The starting design is a nanobody set against the C-terminal region of a bacterial transcriptional regulatory protein.

Target sequence: MQGNPVELTPTEYKLLELFLTHPGQVLSRLQLIEKVQGYAFEGYERTVDSHIKNLRKKLGDSYGEPRYIKTVYGVGYKLAGDSCG

Starting nanobody: QVQLVESGGGLVQAGGSLRLSCAASGSISSILAMGWYRQAPGKQRELVATIFVSGGTIYADSVKGRFTISRDNAKNTVYLQMNSLKPEDTAVYYCRHLDIEDLILVSYWGQGTQVTVSS

In silico complex, binder last:
Amino acid sequence: MQGNPVELTPTEYKLLELFLTHPGQVLSRLQLIEKVQGYAFEGYERTVDSHIKNLRKKLGDSYGEPRYIKTVYGVGYKLAGDSCG
Amino acid sequence: QVQLVESGGGLVQAGGSLRLSCAASGSISSILAMGWYRQAPGKQRELVATIFVSGGTIYADSVKGRFTISRDNAKNTVYLQMNSLKPEDTAVYYCRHLDIEDLILVSYWGQGTQVTVSS
Repeated sequence: MQGNPVELTPTEYKLLELFLTHPGQVLSRLQLIEKVQGYAFEGYERTVDSHIKNLRKKLGDSYGEPRYIKTVYGVGYKLAGDSCG
Repeated sequence: QVQLVESGGGLVQAGGSLRLSCAASGSISSILAMGWYRQAPGKQRELVATIFVSGGTIYADSVKGRFTISRDNAKNTVYLQMNSLKPEDTAVYYCRHLDIEDLILVSYWGQGTQVTVSS
């Protein structure tokens, strides 16, 4: 069967990698900025939100529940699911 | 190229059980997630369950406690155990395989297997 390819930006790929290597962990916006850009930039937290939005869309995560990437309001983002049972 | 073959669908009475299987073959790259979606007539396809490469699972609220997703990595096969089936579960069930190679995210879909739950 044919696949449905979607290209990720380097930033989106790094975010996905971070979530997959930190299952169950909530990563703050600042932690995400630091890890994907090398340095935290004050005032650019919305940039992470935009990358997450785009990544969610590319994962097919833009519609309803359940979601692959979960927003933890007031804290940050995490990979959805229960990796510890 | 990845090919997905679903099996295990059929006709079952309400309260019954079915186990769906999805075997993946071909040039399998780095797997991110495997899962099941379903589509009833006149409805949009919806996520039923996903199992991530890390082992984490997610379920739609409507199937929590009744359905269990699992995988056999040696056979590149994902399973959906469906218990306590309801007429509302009637749909075509599709296997999804989400892979990545380099920066290219690829979704593969099976051809679907019909599940019909009679009251």

Residues are numbered sequentially along each chain, not by an antibody scheme. All structures and outcomes here are computed predictions for the interface, not measurements.

The binder's CDR3 runs alongside the target's N-terminal strand, with Leu103, Leu105 and Ser107 making backbone hydrogen bonds to target Leu8, Val6 and Asn4. A second patch surrounds target Tyr68, which hydrogen bonds with binder Tyr37 and Arg96 and lies against Thr50, Phe52 and Ile58 of CDR2. Each variant is made from the best design so far, and its edits are kept only if predicted binding improves.

## Variant 1: Tyr108 to Leu

Calculations indicate that Tyr108 to Leu is roughly neutral toward complex formation. The CDR3 tyrosine rests against target Gln2 and Gly3, which the smaller leucine only grazes. Binder Ser107 also shifts its backbone bond from target Asn4 to Gly3, so the strand may adjust to compensate. Tyrosine stays.

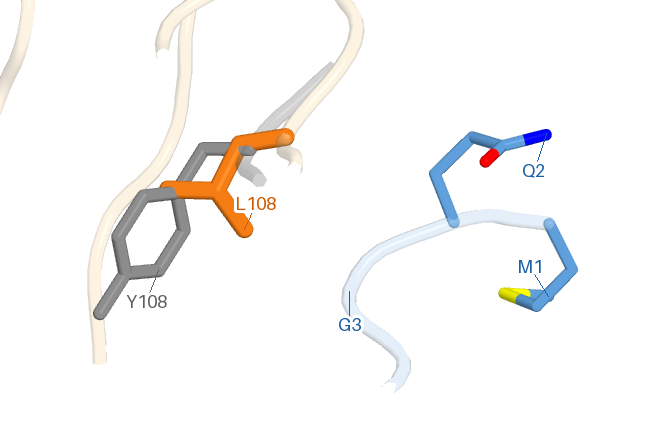
Tyr108 to Leu beside target Met1, Gln2 and Gly3, with the old side chain gray, the new one orange and target residues blue. The close-ups each come from a single predicted structure, whose polar contacts are dashed; the text follows the consensus of the predictions, so the two can differ.

## Variant 2: Val106 to Thr

For Val106 to Thr, predicted binding is up. Both side chains lie against target Gly3 and Pro5, and the only new contact is elsewhere, between binder Ile58 and target Gly81. Threonine keeps valine's strand-friendly branched shape while adding a hydroxyl, which may suit this fairly polar stretch of the target. The edit is carried forward.

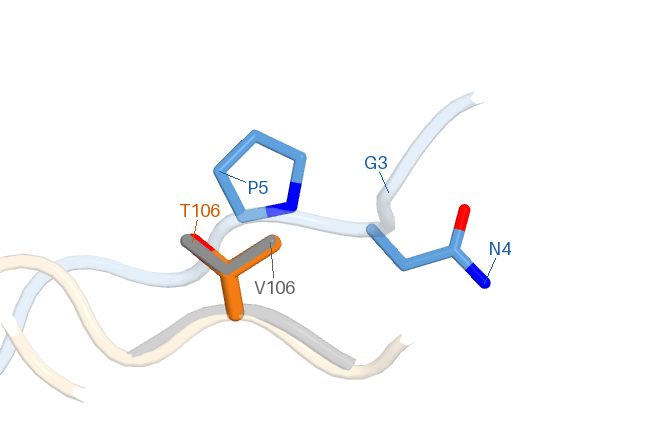
Val106 to Thr with target Gly3, Asn4 and Pro5.

## Variant 3: Leu32 to Ile, Ile100 to Leu

The variant with Leu32 to Ile and Ile100 to Leu shows a predicted gain over the best design so far. In CDR1, residue 32 moves from target Leu16 to Leu20. In CDR3, residue 100 keeps target Tyr13 and adds Leu16, while binder Thr106 now reaches target Asn4. The pair plausibly covers the helix's hydrophobic face better, though neither edit can be credited alone. Both are kept.

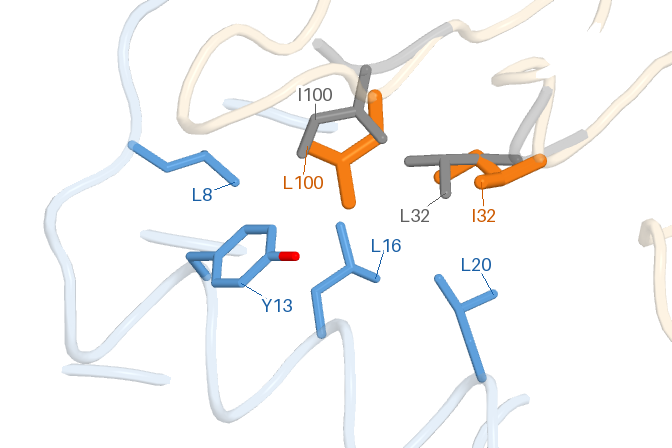
Leu32 to Ile and Ile100 to Leu with target Leu8, Tyr13, Leu16 and Leu20.

## Variant 4: Ile58 to Leu, Asp102 to Gly

With Ile58 to Leu and Asp102 to Gly in place, the target is predicted to be engaged about as well as before. Leucine keeps target Pro66, Tyr68 and Ala80 and adds Gly81. Residue 102 only brushes target Tyr13 in either form. Binder Leu100 loses target Leu16 and Ile104 loses Pro5, at no evident net cost. Neither edit is kept.

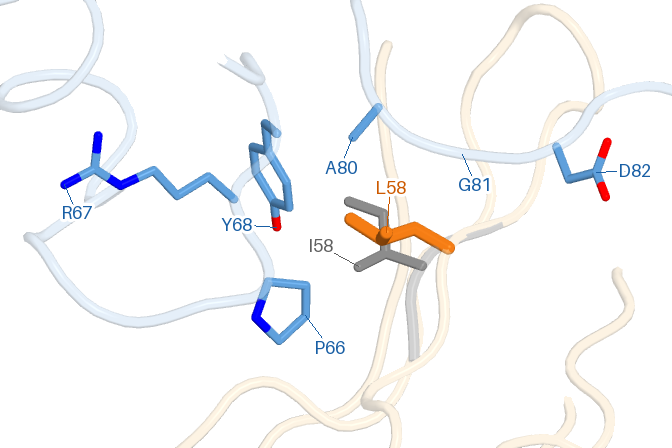
Ile58 to Leu with target Pro66, Tyr68, Ala80 and Gly81.

## Variant 5: Ser54 to Ile, Tyr108 to Thr

Calculations indicate that Ser54 to Ile with Tyr108 to Thr disfavors complex formation. Isoleucine extends the CDR2 contact from target Pro23 to Leu20, but Thr108 loses target Gln2 and hardly reaches Gly3. Binder Thr106 also lets go of target Asn4. A looser strand end may outweigh the added hydrophobic contact, although either edit could be responsible.

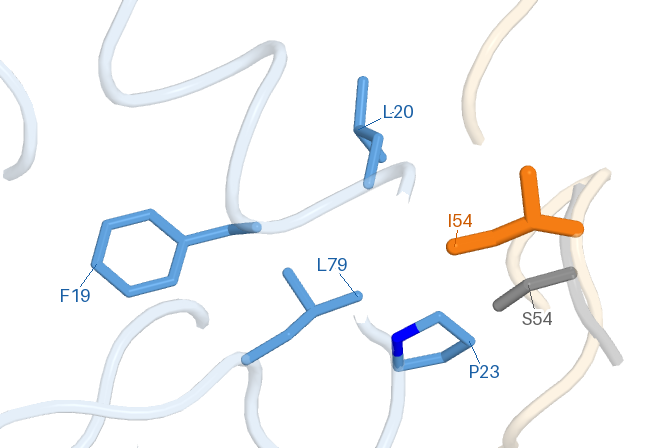
Ser54 to Ile with target Phe19, Leu20, Pro23 and Leu79.

## Variant 6: Gly56 to Ala, Leu105 to Ile

For Gly56 to Ala with Leu105 to Ile, predicted binding is sharply down. Alanine adds only a faint touch on target Asp82. Ile105 keeps the backbone bond to target Val6 and contact with Leu8 and Leu59, but loses Lys58. Binder Leu47 and Ile58 both lose target Pro66. Branching nearer the backbone may fit poorly at 105, or CDR2 may need its flexible glycine.

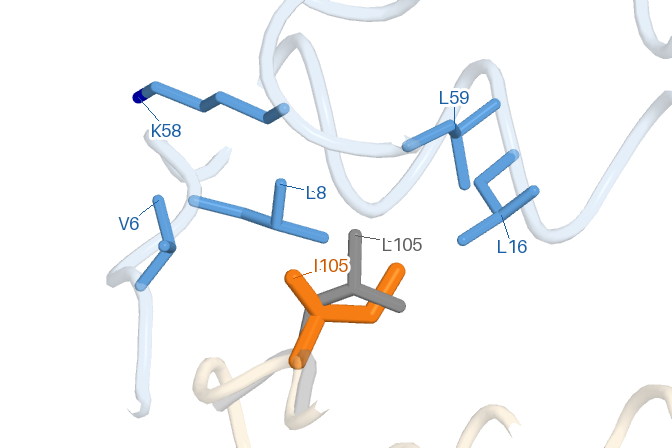
Leu105 to Ile with target Val6, Leu8, Lys58 and Leu59.

## Variant 7: Ile58 to Leu

Ile58 to Leu on its own gives predicted parity with the best design so far. Leucine meets the same target residues, Pro66, Tyr68 and Ala80, and binder Ile32 picks up target Leu16. This patch seems to accept either shape of a similarly sized hydrophobic side chain. Isoleucine stays.

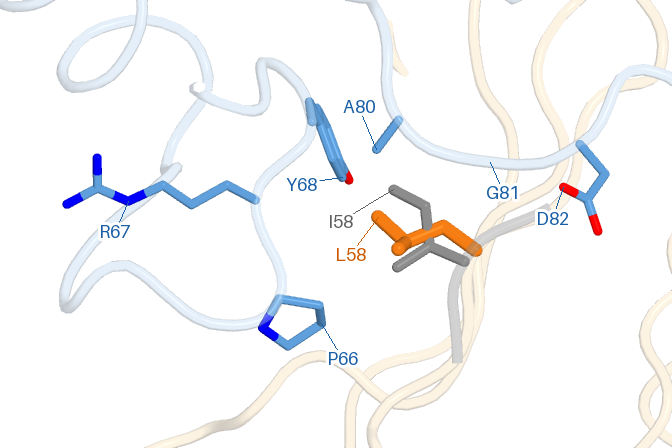
Ile58 to Leu with target Pro66, Arg67, Tyr68 and Ala80.

## Variant 8: Phe52 to Gly

With Phe52 to Gly in place, modelled engagement of the target is far worse. The ring lies against target Tyr68 and Leu79, whereas glycine scarcely reaches Tyr68. Binder Thr50 also loses that tyrosine, Ile58 loses target Pro66, and Arg96 loses its hydrogen bond to the target Leu59 backbone. The ring appears to brace the whole patch.

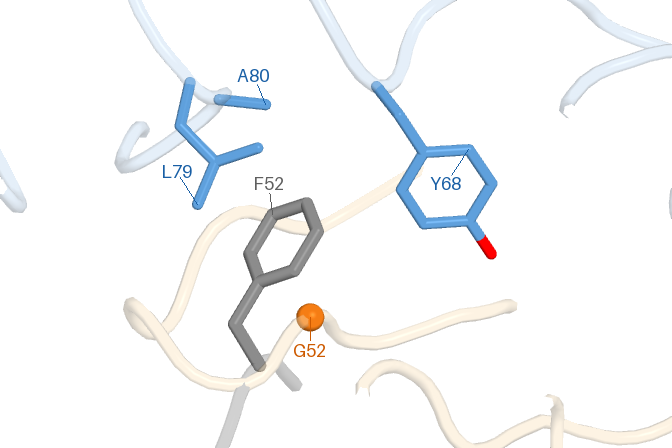
Phe52 to Gly with target Tyr68, Leu79 and Ala80.

## Variant 9: Ile58 to Thr

Calculations indicate that Ile58 to Thr disfavors complex formation. Threonine retains target Ala80 but gives up Pro66 and Tyr68. Being shorter and more polar than isoleucine or leucine, it probably cannot cover those rings.

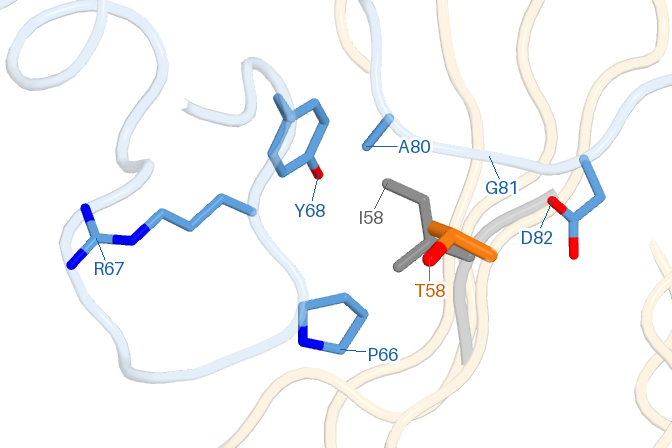
Ile58 to Thr with target Pro66, Tyr68 and Ala80.

## Variant 10: Thr106 to Val

For Thr106 to Val, predicted binding is down. Valine keeps target Gly3 and Pro5 but loses Asn4, and binder Leu100 slips off target Leu16. This reversal agrees with variant 2 and suggests that the hydroxyl helps, though no hydrogen bond from it to the target is seen.

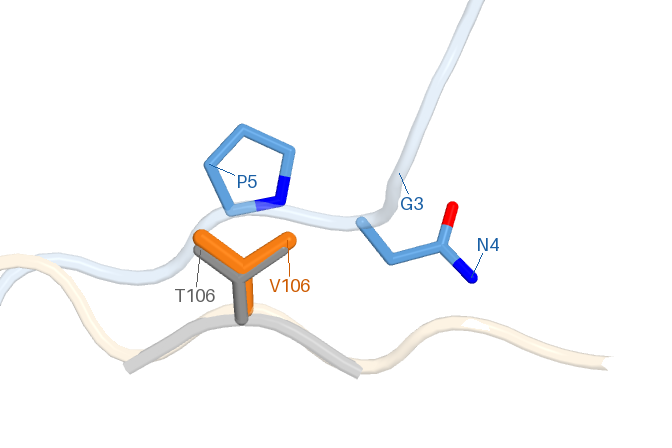
Thr106 to Val with target Gly3, Asn4 and Pro5.

## Variant 11: Phe52 to Tyr, Ile58 to Ser

Combining Phe52 to Tyr with Ile58 to Ser gives a predicted loss relative to the best design so far. Tyr52 hydrogen bonds to the target Arg67 backbone and touches Tyr68, Ala80 and Gly81, but leaves Leu79. Ser58 has no lasting contact. Binder Tyr37 trades its bond with target Tyr68 for Glu65, which also forms a salt bridge with binder Arg96. These polar links apparently fail to replace the lost packing, and tyrosine's own effect is unresolved.

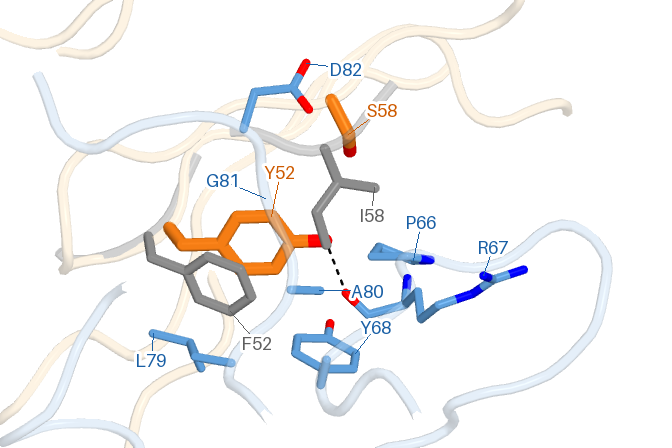
Phe52 to Tyr and Ile58 to Ser with target Pro66, Arg67, Tyr68, Leu79 and Ala80.

## Variant 12: Ile58 to Leu, Glu101 to Arg

With Ile58 to Leu and Glu101 to Arg in place, predicted engagement is about the same. Leucine again covers target Pro66, Tyr68 and Ala80. Residue 101 of CDR3 makes no sustained target contact with either charge, which probably explains why the reversal matters little. Neither edit is kept.

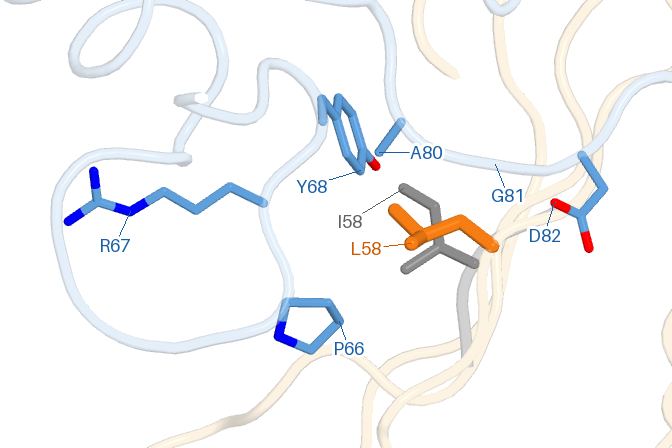
Ile58 to Leu with target Pro66, Tyr68, Ala80 and Asp82.

## Variant 13: Phe52 to Val

Calculations indicate that Phe52 to Val disfavors complex formation. Valine loses target Tyr68 and only skims Leu79. Binder Thr50 gains a hydrogen bond to that tyrosine while Arg96 loses its own. A small hydrophobic side chain seems less damaging than glycine, but lacks the ring's reach.

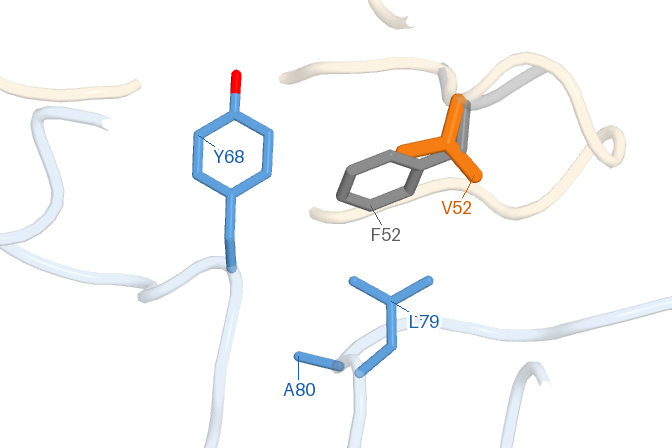
Phe52 to Val with target Tyr68, Leu79 and Ala80.

## Variant 14: Thr50 to Val, Thr106 to Asn

For Thr50 to Val with Thr106 to Asn, predicted binding is down steeply. The threonines sit against target Tyr68 and Gly3 to Pro5, respectively, but the variant has no reliable modelled placement, so its contacts are unknown. Asparagine lacks the branching that favors a strand, and valine removes a hydroxyl near target Tyr68. Either could matter.

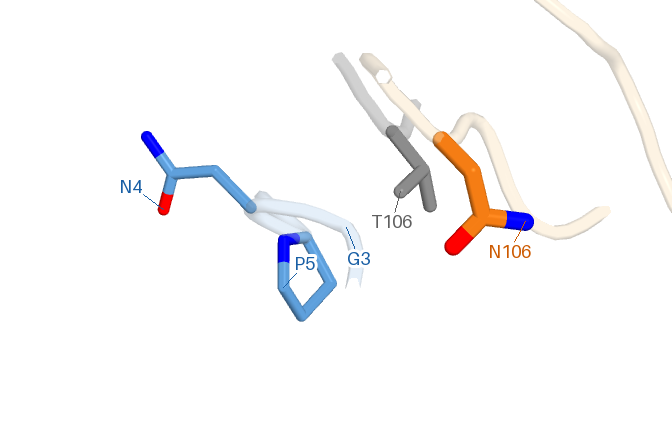
Thr106 to Asn, laid onto the earlier design's pose, with target Gly3, Asn4 and Pro5.

## Variant 15: Thr50 to Ile, Leu103 to Val

The variant with Thr50 to Ile and Leu103 to Val shows a predicted loss. Ile50 still meets target Tyr68, but binder Ile58 no longer does, perhaps crowded out. Val103 keeps the backbone bond to target Leu8 and contact with Tyr13, and adds Glu7. The contacts do not settle which edit is costly.

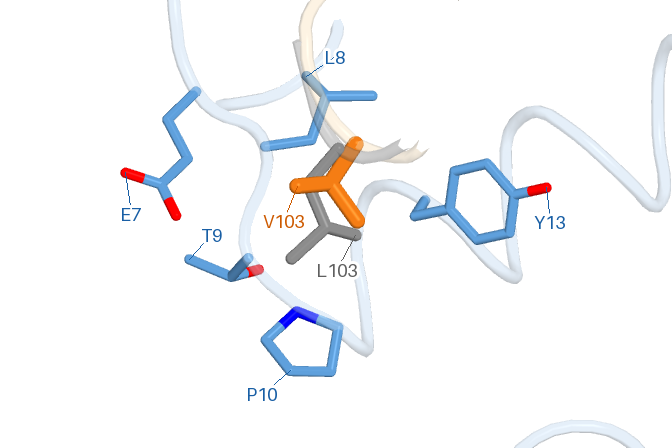
Leu103 to Val with target Glu7, Leu8, Pro10 and Tyr13.

## Variant 16: Leu105 to Pro

With Leu105 to Pro in place, the target is predicted to be engaged far less well, and no dependable arrangement emerges. Leucine pairs with the target Val6 backbone and nestles among Leu8, Lys58 and Leu59. Proline has no amide hydrogen and little reach, so it probably disrupts both roles.

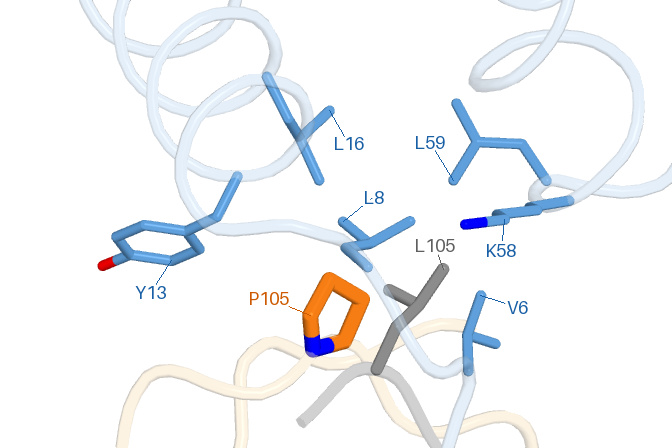
Leu105 to Pro with target Val6, Leu8, Lys58 and Leu59.

## Variant 17: Ser107 to Ala

Calculations indicate that Ser107 to Ala is about neutral. The hydrogen bond to target Asn4 runs through the backbone and survives, so the serine hydroxyl seems dispensable. Binder Ile58 loses target Pro66 without evident cost. Serine stays.

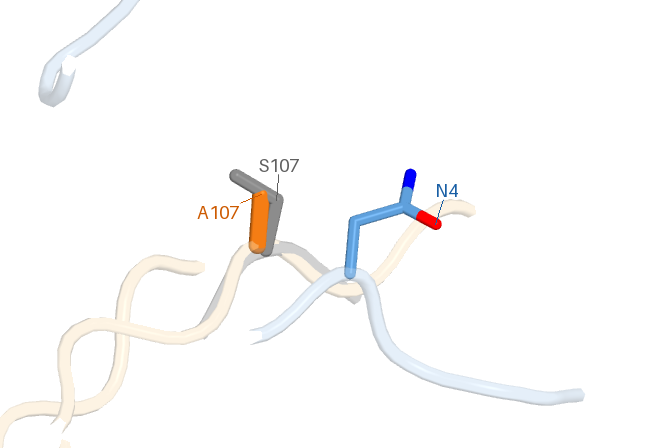
Ser107 to Ala with target Asn4.

## Variant 18: Tyr108 to Met

For Tyr108 to Met, predicted binding is far down. Tyrosine lies over target Gln2 and Gly3, while the methionine variant cannot be placed with confidence. Since leucine is tolerated here, losing the ring is not a sufficient explanation, and the cause remains unclear.

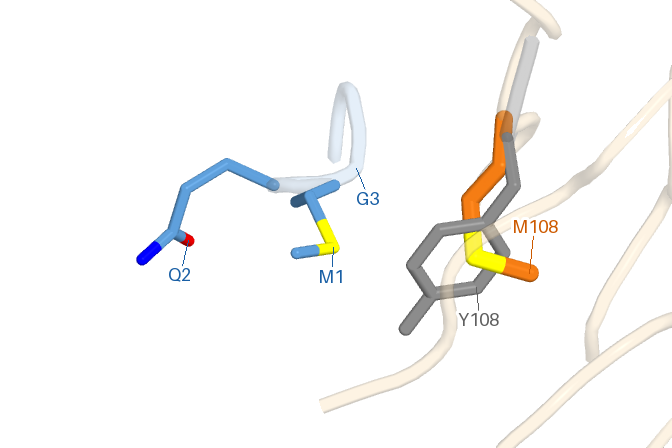
Tyr108 to Met, laid onto the earlier design's pose, with target Met1, Gln2 and Gly3.

## Variant 19: Leu105 to Phe

Leu105 to Phe gives a large predicted loss, with no trustworthy model of the complex. The ring may be too bulky for the space leucine fills among target Leu8, Lys58 and Leu59. Together with the proline and isoleucine variants, this suggests a site selective for shape as well as hydrophobicity.

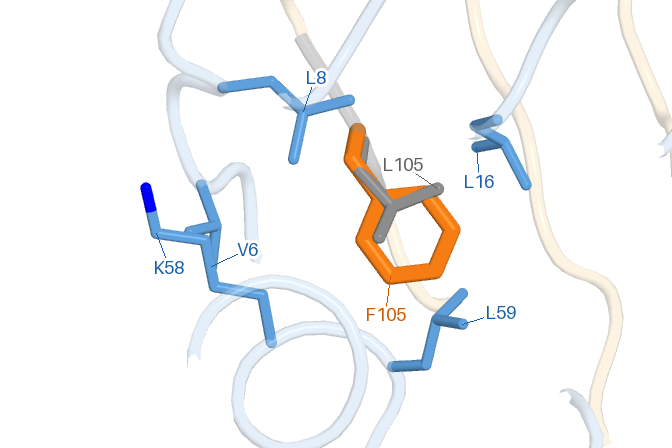
Leu105 to Phe with target Val6, Leu8, Leu16, Lys58 and Leu59.

## What the target wants

The best design overall is variant 3, carrying Leu32 to Ile, Ile100 to Leu and Val106 to Thr. Its predicted binding is far better than the starting design's, with moderate confidence in the modelled interface.

Final sequence: QVQLVESGGGLVQAGGSLRLSCAASGSISSIIAMGWYRQAPGKQRELVATIFVSGGTIYADSVKGRFTISRDNAKNTVYLQMNSLKPEDTAVYYCRHLDLEDLILTSYWGQGTQVTVSS

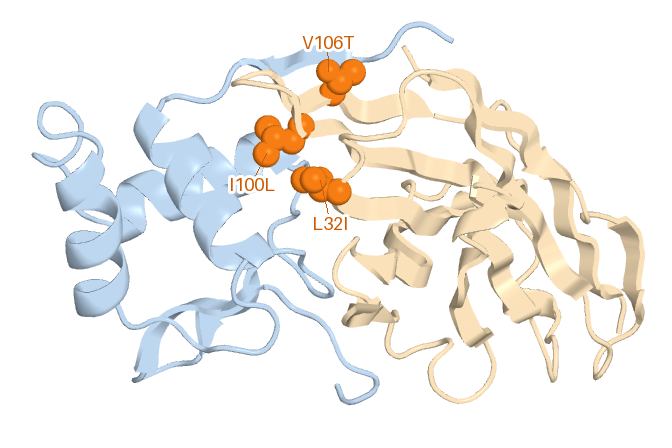
The final complex, with the target pale blue, the binder pale orange and side chains that differ from the start as orange spheres.

The predictions favor a CDR3 that pairs with the target's N-terminal strand through the backbones of binder residues 103, 105 and 107. They favor leucine at 105, where proline and phenylalanine are strongly disfavored and isoleucine is suspect, and threonine over valine at 106. Binder Ile32 and Leu100 together suit the helix face formed by target Tyr13, Leu16 and Leu20.

Around target Tyr68, the predictions favor phenylalanine at binder position 52 and isoleucine or leucine at 58, with the hydrogen bonds from Tyr37 and Arg96 preserved. Small side chains at 52 and short polar ones at 58 are best avoided. Thr50 is safest left alone, though it is only tested alongside other edits. Binder positions 101, 102 and 107 appear tolerant of the changes tried, while 108 accepts tyrosine or leucine but not methionine.